The target was an ArnR1-like winged helix-turn-helix domain-containing protein from the TACK group of archaea, possibly just one domain of it. The binding site spanned helical surface, neighbouring strands and the loops beside them, and the binder was a nanobody.

Target sequence: MSVLMDAHLRILRRLERAGPEGVVASELIPDRVAREFVLKYLASKGLIVRRRKFRGERVFITTKGLVLLRDYGDGVT

Starting nanobody: QVQLVESGGGLVQAGGSLRLSCAASGRTVSDLAFGWFRQAPGKEREFVAAIIGDGSITYYADSVKGRFTISRDNAKNTVYLQMNSLKPEDTAVYYCAARKGLDGPIYEWSSYAYWGQGTQVTVSS

Here is the predicted structure of the unmutated complex.
């Protein structure tokens, strides 16, 4: 059951491009309320992990997230 | 149940190239994701590159992007790391690793269950 919106896919693709460094959560989704809502959802699906680093939270795509992007790879982004 | 054997390491001058090989054997090797990691003395094991599925998805550390290419030959169950434009900073023991699970980031070494013995790469200035 897939309930992924285009916005979720754009976030995952940005994380894919960022690689091992991940992305600072506030740079990924600037609005605090939306950020928490979206990141909790993506984490609950196993598509991202959230790591607290020295100067804030960074977000990384999981292997499951990478495989999911392949399945959506022939779709619009 | 999966065995990994690296080869191809050695001494090379800066600017040179090496090709590492990782021969994989065991059951369901085609379903595994493979990664290359490296470890220099006094440093933590560092992600280098990964290849998922039949080879259609590849992933690289920023420090090697554009210089290294990971590939696989599914008929031979072998994963390759072509290393070009080598720098002294690339000096390390290079490990081939494999995983079945999809949890966690592809670049975290603790997500990989199977490991080779390592092959030394030394890049002289």
């Amino acid at each position: 059951m897939s309930v992924l919106m285009d916005a979720h896919l754009r976030i995952l693709r940005r994380l894919e491009r960022a690689g091992p460094e991940g992305v600072v959560a506030s740079e990924l989704i600037p609005d605090r309320v939306a950020r928490e809502f979206v990141l909790k959802y993506l984490a609950s699906k196993g598509l991202i992990v959230r790591r607290r680093k020295f100067r804030g939270e960074r977000v990384f795509i999981t292997t499951k997230g990478l495989v999911l992007l392949r399945d959506y790879g022939d779709g619009v982004t | 149940q999966v065995q990994l054997v690296e080869s191809g390491g050695g001494l090379v001058q800066a600017g040179g190239s090496l090709r590492l090989s990782c021969a994989a054997s065991g059951r369901t090797v085609s379903d595994l994701a493979f990664g290359w990691f490296r470890q220099a003395p006094g440093k933590e094991r560092e992600f280098v590159a990964a290849i998922i599925g039949d080879g259609s998805i590849t992933y690289y550390a920023d420090s090697v992007k554009g210089r290294f290419t990971i590939s696989r030959d599914n008929a031979k169950n072998t994963v390759y790391l072509q290393m070009n434009s080598l720098k002294p900073e690339d000096t390390a023991v290079y490990y081939c690793a494999a995983r079945k699970g999809l949890d966690g980031p592809i670049y975290e070494w603790s997500s990989y269950a199977y490991w080779g013995q390592g092959t030394q790469v030394t890049v002289s200035s």

Every structure and binding effect described here was inferred by computation, and none was observed in an experiment. Residues are numbered sequentially along each chain, without an antibody numbering scheme.

At the start, the nanobody's CDR2 lay against the target's Glu16, Leu66, Val67 and Arg70. Its CDR3 formed hydrogen bonds with Thr63 and Lys64, and reached Val49, Arg51 and the Gly19–Pro20 loop. Each variant was compared with the parent, meaning the best design up to that point.

## Variant 1: I106M

With I106M, the target was predicted to be held more weakly. In the parent, CDR3's Ile106 rested against the target's Thr63 and Leu66, and its backbone hydrogen-bonded to Thr63. The variant could not be placed reliably, so its contacts were unknown. Methionine is longer and more flexible, and perhaps filled this spot less well. The swap was dropped.

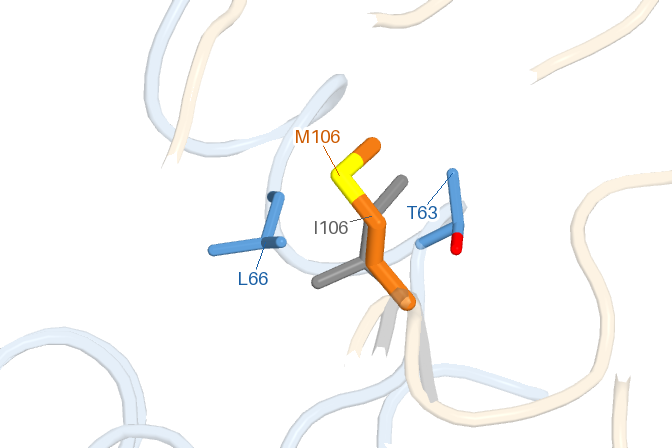
I106M beside the target's Thr63 and Leu66, with the old side chain in gray, the new one in orange and target residues in blue. The close-ups each come from a single predicted structure, whose polar contacts are dashed; some don't hold up in repeat predictions, and the text doesn't count them.

## Variant 2: G104V/E108F

According to the prediction, G104V/E108F made the binder better at holding the target. In CDR3, Val104 kept glycine's backbone hydrogen bonds to the target's Thr63. Position 108 traded a salt bridge with Arg51 for contact with the target's Phe60, while the binder's Tyr59 came away from Glu16. Pairing two aromatic side chains may have been worth more than an exposed charge pair, though neither swap was tried alone. This became the parent.

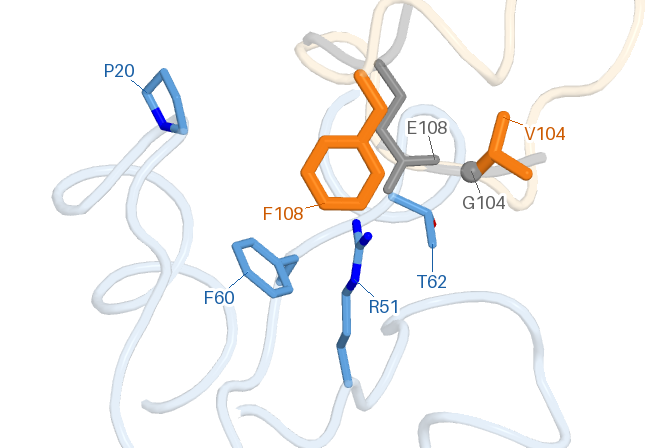
G104V/E108F with the target's Pro20, Arg51, Phe60 and Thr62.

## Variant 3: I57T/L102I/Y107F

The I57T/L102I/Y107F variant, modelled with the target, was seemingly a weaker binder, and its position on the target was uncertain. In the parent, CDR2's Ile57 lay on the target's Val67 and Arg70, while CDR3 put Leu102 on Thr63 and Lys64, and Tyr107 on Gly19 and Pro20. These modest changes in shape and polarity disturbed three patches at once, so their effects could not be separated. The parent stayed.

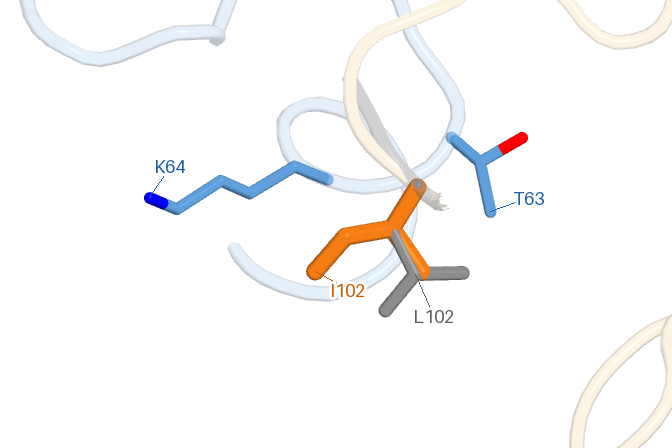
The L102I swap with the target's Thr63 and Lys64.

## Variant 4: Y107S

With Y107S, the target was expected to be held about equally tightly. The tyrosine had covered the target's Gly19 and Pro20. Serine still touched Pro20 and hydrogen-bonded to its backbone. Elsewhere, the binder's framework Phe47 reached Pro20, Ser56 bonded to Arg70, and Ile57 met Leu66. These gains plausibly made up for the missing ring, but the parent was retained.

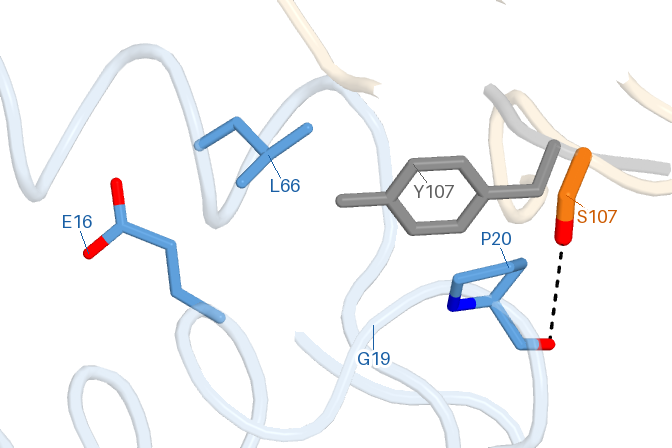
Y107S with the target's Glu16, Gly19, Pro20 and Leu66.

## Variant 5: Y59V/L102E/P105S

The prediction was that Y59V/L102E/P105S left the binder worse at holding the target. CDR2's Tyr59 had leaned on the target's Leu66 and bonded to its backbone, whereas valine hardly reached it. Glu102 kept its backbone bonds but no longer nestled against Thr63. CDR3's Pro105 had sat on the target's Val49, Phe60 and Ile61, which serine only grazed.

The binder's Val104 also lost a bond to Thr63. Lost nonpolar contact probably outweighed the gains made by its Phe47 and Ser56, and the swaps were discarded.

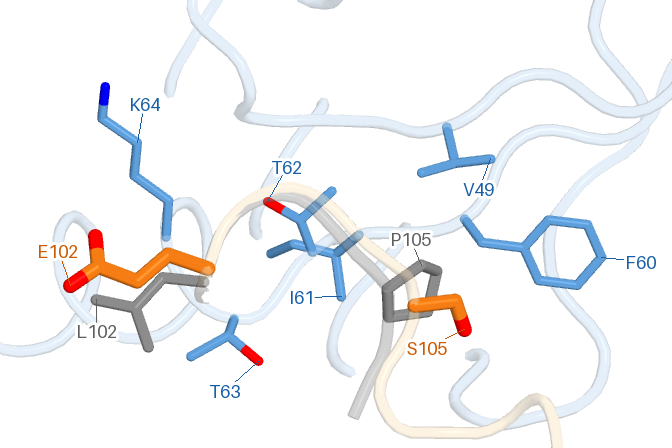
L102E/P105S with the target's Val49, Phe60, Ile61, Thr62, Thr63 and Lys64.

## Variant 6: D103N/P105Q/Y107R

In the model, the D103N/P105Q/Y107R variant appeared to be a far weaker binder, with no dependable binding position. CDR3's Asp103 had only brushed the target's Gly46, Val49 and Thr62. The other swaps put a polar glutamine where proline had met a hydrophobic patch, and a charged arginine where tyrosine had met Pro20. Either might have been a poor match. The parent stood.

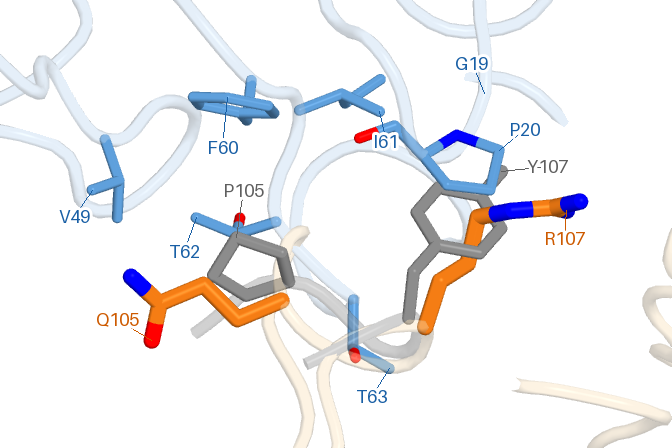
P105Q/Y107R laid onto the parent's pose, with the target's Gly19, Pro20, Val49, Phe60, Ile61 and Thr63.

## Variant 7: Y59E/P105W

Had Y59E/P105W been adopted, the predicted hold on the target would have been far weaker. No trustworthy arrangement of the complex emerged. Glutamate replaced the ring that had rested on the target's Leu66, and may have brought a negative charge near Glu16. Tryptophan was possibly too bulky for proline's place against Val49, Phe60 and Ile61. Neither was kept.

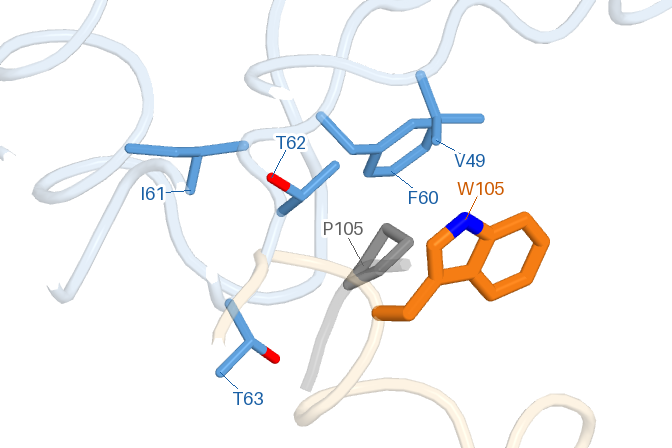
P105W laid onto the parent's pose, with the target's Val49, Phe60, Ile61, Thr62 and Thr63.

## Variant 8: A33T/D103G/P105V

By the prediction, A33T/D103G/P105V improved the binder's hold on the target. In CDR1, Thr33 just reached the target's Thr63, where alanine had made no lasting contact. Gly103 replaced aspartate's glancing contacts with a backbone hydrogen bond to Thr63. Val105 stayed on Val49 and Phe60, though not Ile61.

In CDR2, Ile52 gained contact with the target's Leu66, and Tyr59 returned to Glu16 with a hydrogen bond. Meanwhile, the binder's Arg99 lost its bond to Thr63, and Leu102 lost its backbone bonds to Thr63 and Lys64. Glycine's flexibility may have let CDR3 resettle, but the gain belonged to the three swaps together. This became the parent.

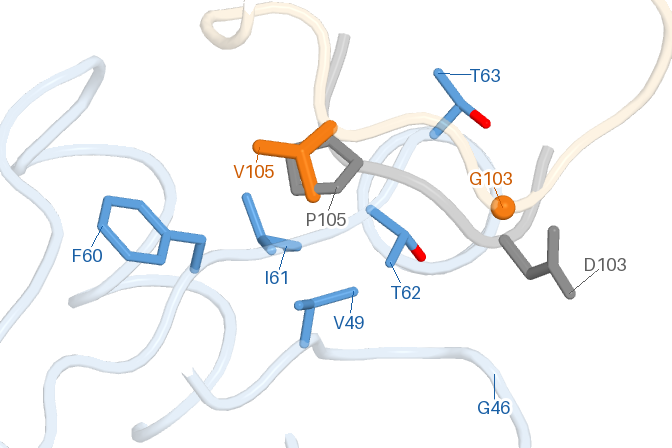
D103G/P105V with the target's Gly46, Val49, Phe60, Ile61, Thr62 and Thr63.

## Variant 9: L102N/V105I/F108H

Modelled in complex, the L102N/V105I/F108H variant looked a much weaker binder, and its placement was unreliable. The parent's Leu102 had rested on the target's Thr63 and Lys64, Val105 on Val49 and Phe60, and Phe108 on Arg51 and Phe60. Making two of these side chains more polar and enlarging the third could have spoiled CDR3's fit. The parent remained.

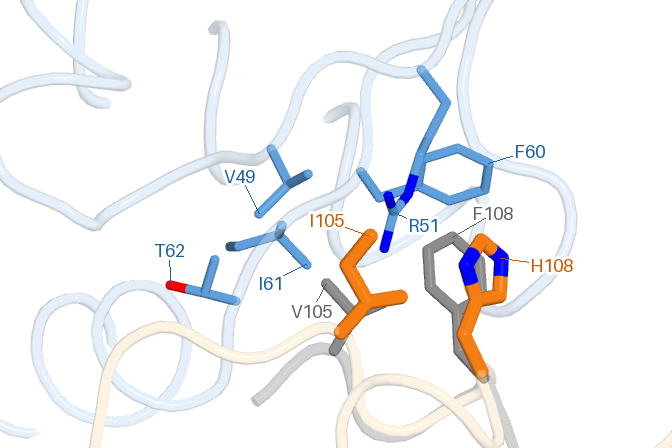
V105I/F108H with the target's Val49, Arg51, Phe60, Ile61 and Thr62.

## Variant 10: T33E/L102F/I106H

With T33E/L102F/I106H, the computed grip on the target was far weaker, and the model gave no convincing pose. The parent's Thr33 and Leu102 had both been beside the target's Thr63, and Ile106 had been on Leu66. A new charge and two rings may have crowded this helical surface. All three were dropped.

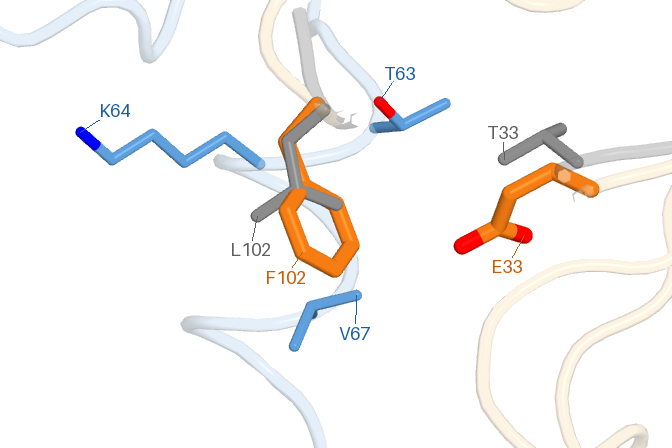
T33E/L102F with the target's Thr63, Lys64 and Val67.

## Variant 11: L102I

According to the prediction, L102I on its own made the binder worse at holding the target. Leucine had touched both Thr63 and Lys64 of the target, whereas isoleucine touched only Lys64. The two are equal in size and similarly hydrophobic, so shape was the likely cause, since isoleucine branches closer to the backbone. Leucine stayed.

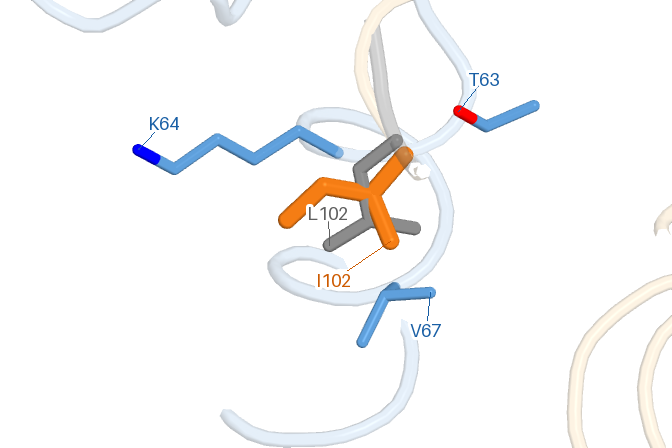
L102I with the target's Thr63, Lys64 and Val67.

## Variant 12: I57Q/Y59V

The modelled I57Q/Y59V variant was seemingly a weaker binder. Gln57 kept isoleucine's contact with the target's Arg70, but left Val67 for Leu66, bonding to its backbone. Val59 lost tyrosine's hydrogen bond and contact with Glu16, and scarcely met Leu66. The binder's Ile106 gained contact with Thr63. As in variant 5, valine looked too short for position 59, though it was again not the only swap. The parent was kept.

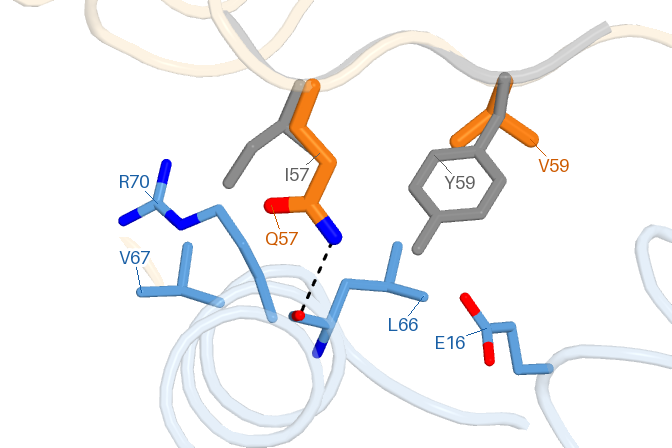
I57Q/Y59V with the target's Glu16, Leu66, Val67 and Arg70.

## Variant 13: G103H

With G103H, the predicted hold on the target was essentially unchanged. Histidine preserved glycine's backbone bond to the target's Thr63, and the binder's Leu102 picked up backbone bonds to Thr63 and Lys64. Position 103 apparently worked through its main chain and did not strictly need glycine. The swap was not carried forward.

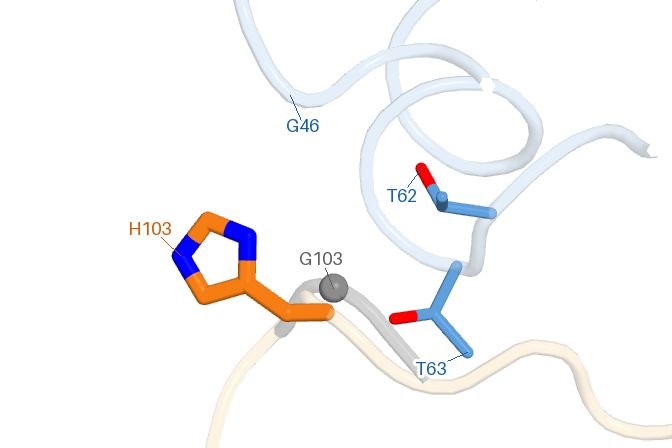
G103H with the target's Gly46, Thr62 and Thr63.

## Variant 14: G101L

The prediction was that G101L made the binder far worse at holding the target. Both glycine and leucine made only marginal contact with the target's Thr63, so contacts did not explain the drop. Glycine can adopt backbone angles that other residues resist, and CDR3 may have needed that freedom here. Gly101 stayed.

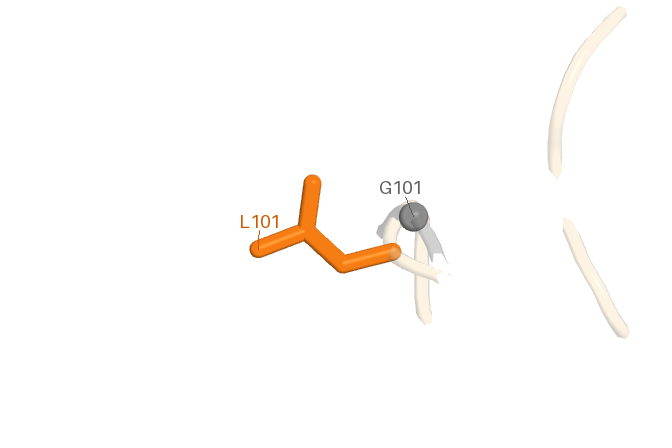
G101L, with no target residue close enough to be drawn.

## Variant 15: I57L/K100Q/V104H

The I57L/K100Q/V104H variant, modelled with the target, appeared to be a stronger binder. Leu57 lay on the target's Val67 and Arg70 as isoleucine had, and CDR3's position 100 made no persistent contact before or after. His104 kept the backbone-to-backbone bond with Thr63, and its side chain now touched and hydrogen-bonded to that residue, while the binder's Ile52 lost contact with it. Histidine's polar ring could suit threonine's hydroxyl, but its contribution was not isolated. This became the parent.

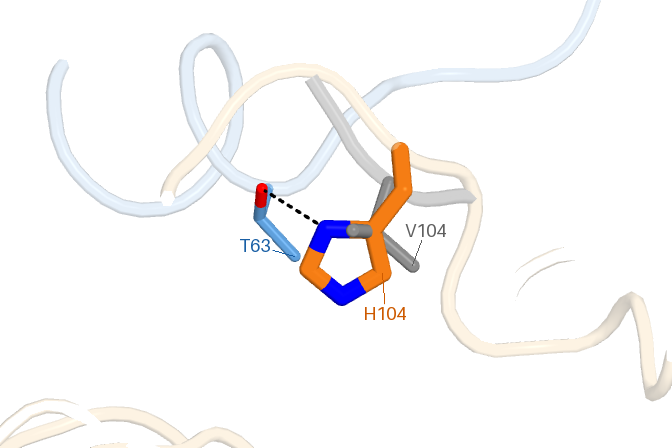
The V104H swap with the target's Thr63.

## Variant 16: T28G/G53K/H104V

Had T28G/G53K/H104V been adopted, the target was predicted to be held far more weakly. Position 28 in CDR1 and position 53 in CDR2 had no stable target contact in either design. Val104 gave up histidine's side-chain contacts with the target's Thr63 but kept backbone bonds to it. The binder's Ile52 regained Thr63, while Tyr59 lost its bond to Glu16 and Gly103 its bond to Thr63.

Valine had served at 104 in earlier parents, so adding one glycine and removing another may also have reshaped the loops. The parent stood.

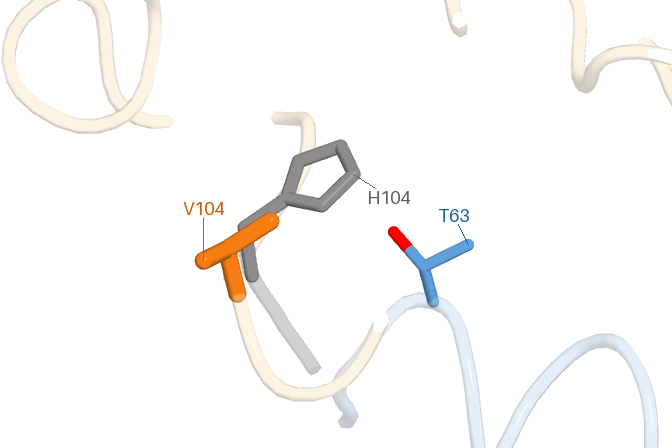
The H104V swap with the target's Thr63.

## Variant 17: R99V

According to the prediction, R99V made the binder better at holding the target. CDR3's Arg99 had lost its target contact in variant 8, and valine made none either. Elsewhere, the binder's Ile52 met the target's Thr63 and Leu102 reached Val67, while His104 exchanged its side-chain contacts with Thr63 for another backbone bond. The benefit was presumably indirect, with the smaller, uncharged residue letting the loops settle differently. The swap was kept.

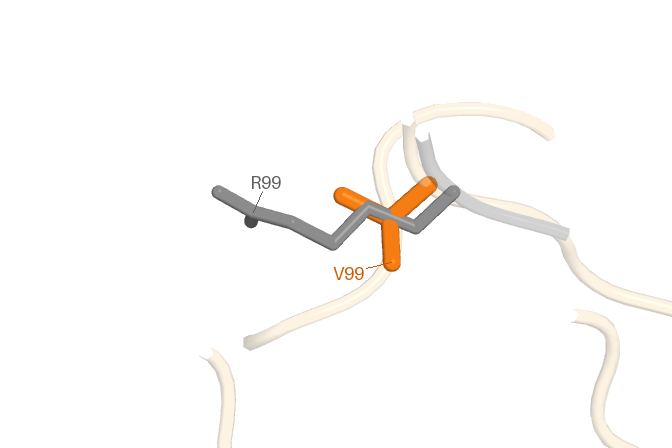
R99V, with no target residue close enough to be drawn.

Variant 17 was the best design overall, carrying A33T/I57L/R99V/K100Q/D103G/G104H/P105V/E108F. It was predicted to bind far better than the starting nanobody, and its interface was modelled with confidence.

Final nanobody: QVQLVESGGGLVQAGGSLRLSCAASGRTVSDLTFGWFRQAPGKEREFVAAIIGDGSLTYYADSVKGRFTISRDNAKNTVYLQMNSLKPEDTAVYYCAAVQGLGHVIYFWSSYAYWGQGTQVTVSS

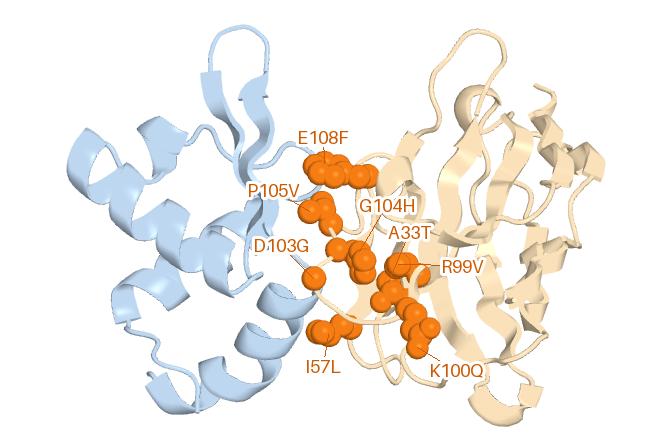
The whole final complex, with the target in pale blue, the binder in pale orange and side chains that differ from the start as orange spheres.

Taken together, the predictions favored a binder that hydrogen-bonded to the target's Thr63 through the backbone of positions 103 and 104, with well-fitted nonpolar side chains around it. Leucine at 102 covered Thr63, Lys64 and Val67. A compact residue at 105 and phenylalanine at 108 suited the strand patch of Val49, Arg51 and Phe60. The target's Pro20 met the binder's Phe47 and Tyr107, although serine at 107 did about as well.

In CDR2, the favored arrangement put aliphatic residues at 52 and 57 against the helix bearing Leu66, with Tyr59 spanning Leu66 and Glu16. The binder's Asp54 and Ser56 supplied a salt bridge and a hydrogen bond to the target's Arg70. Away from direct contact, valine was preferred to arginine at 99.

The clearest things to avoid, each predicted to weaken binding on its own, were leucine for Gly101, isoleucine for Leu102 and methionine for Ile106. The predictions also disfavored replacing Tyr59 and putting polar or larger residues at 105, though that evidence came only from combined swaps.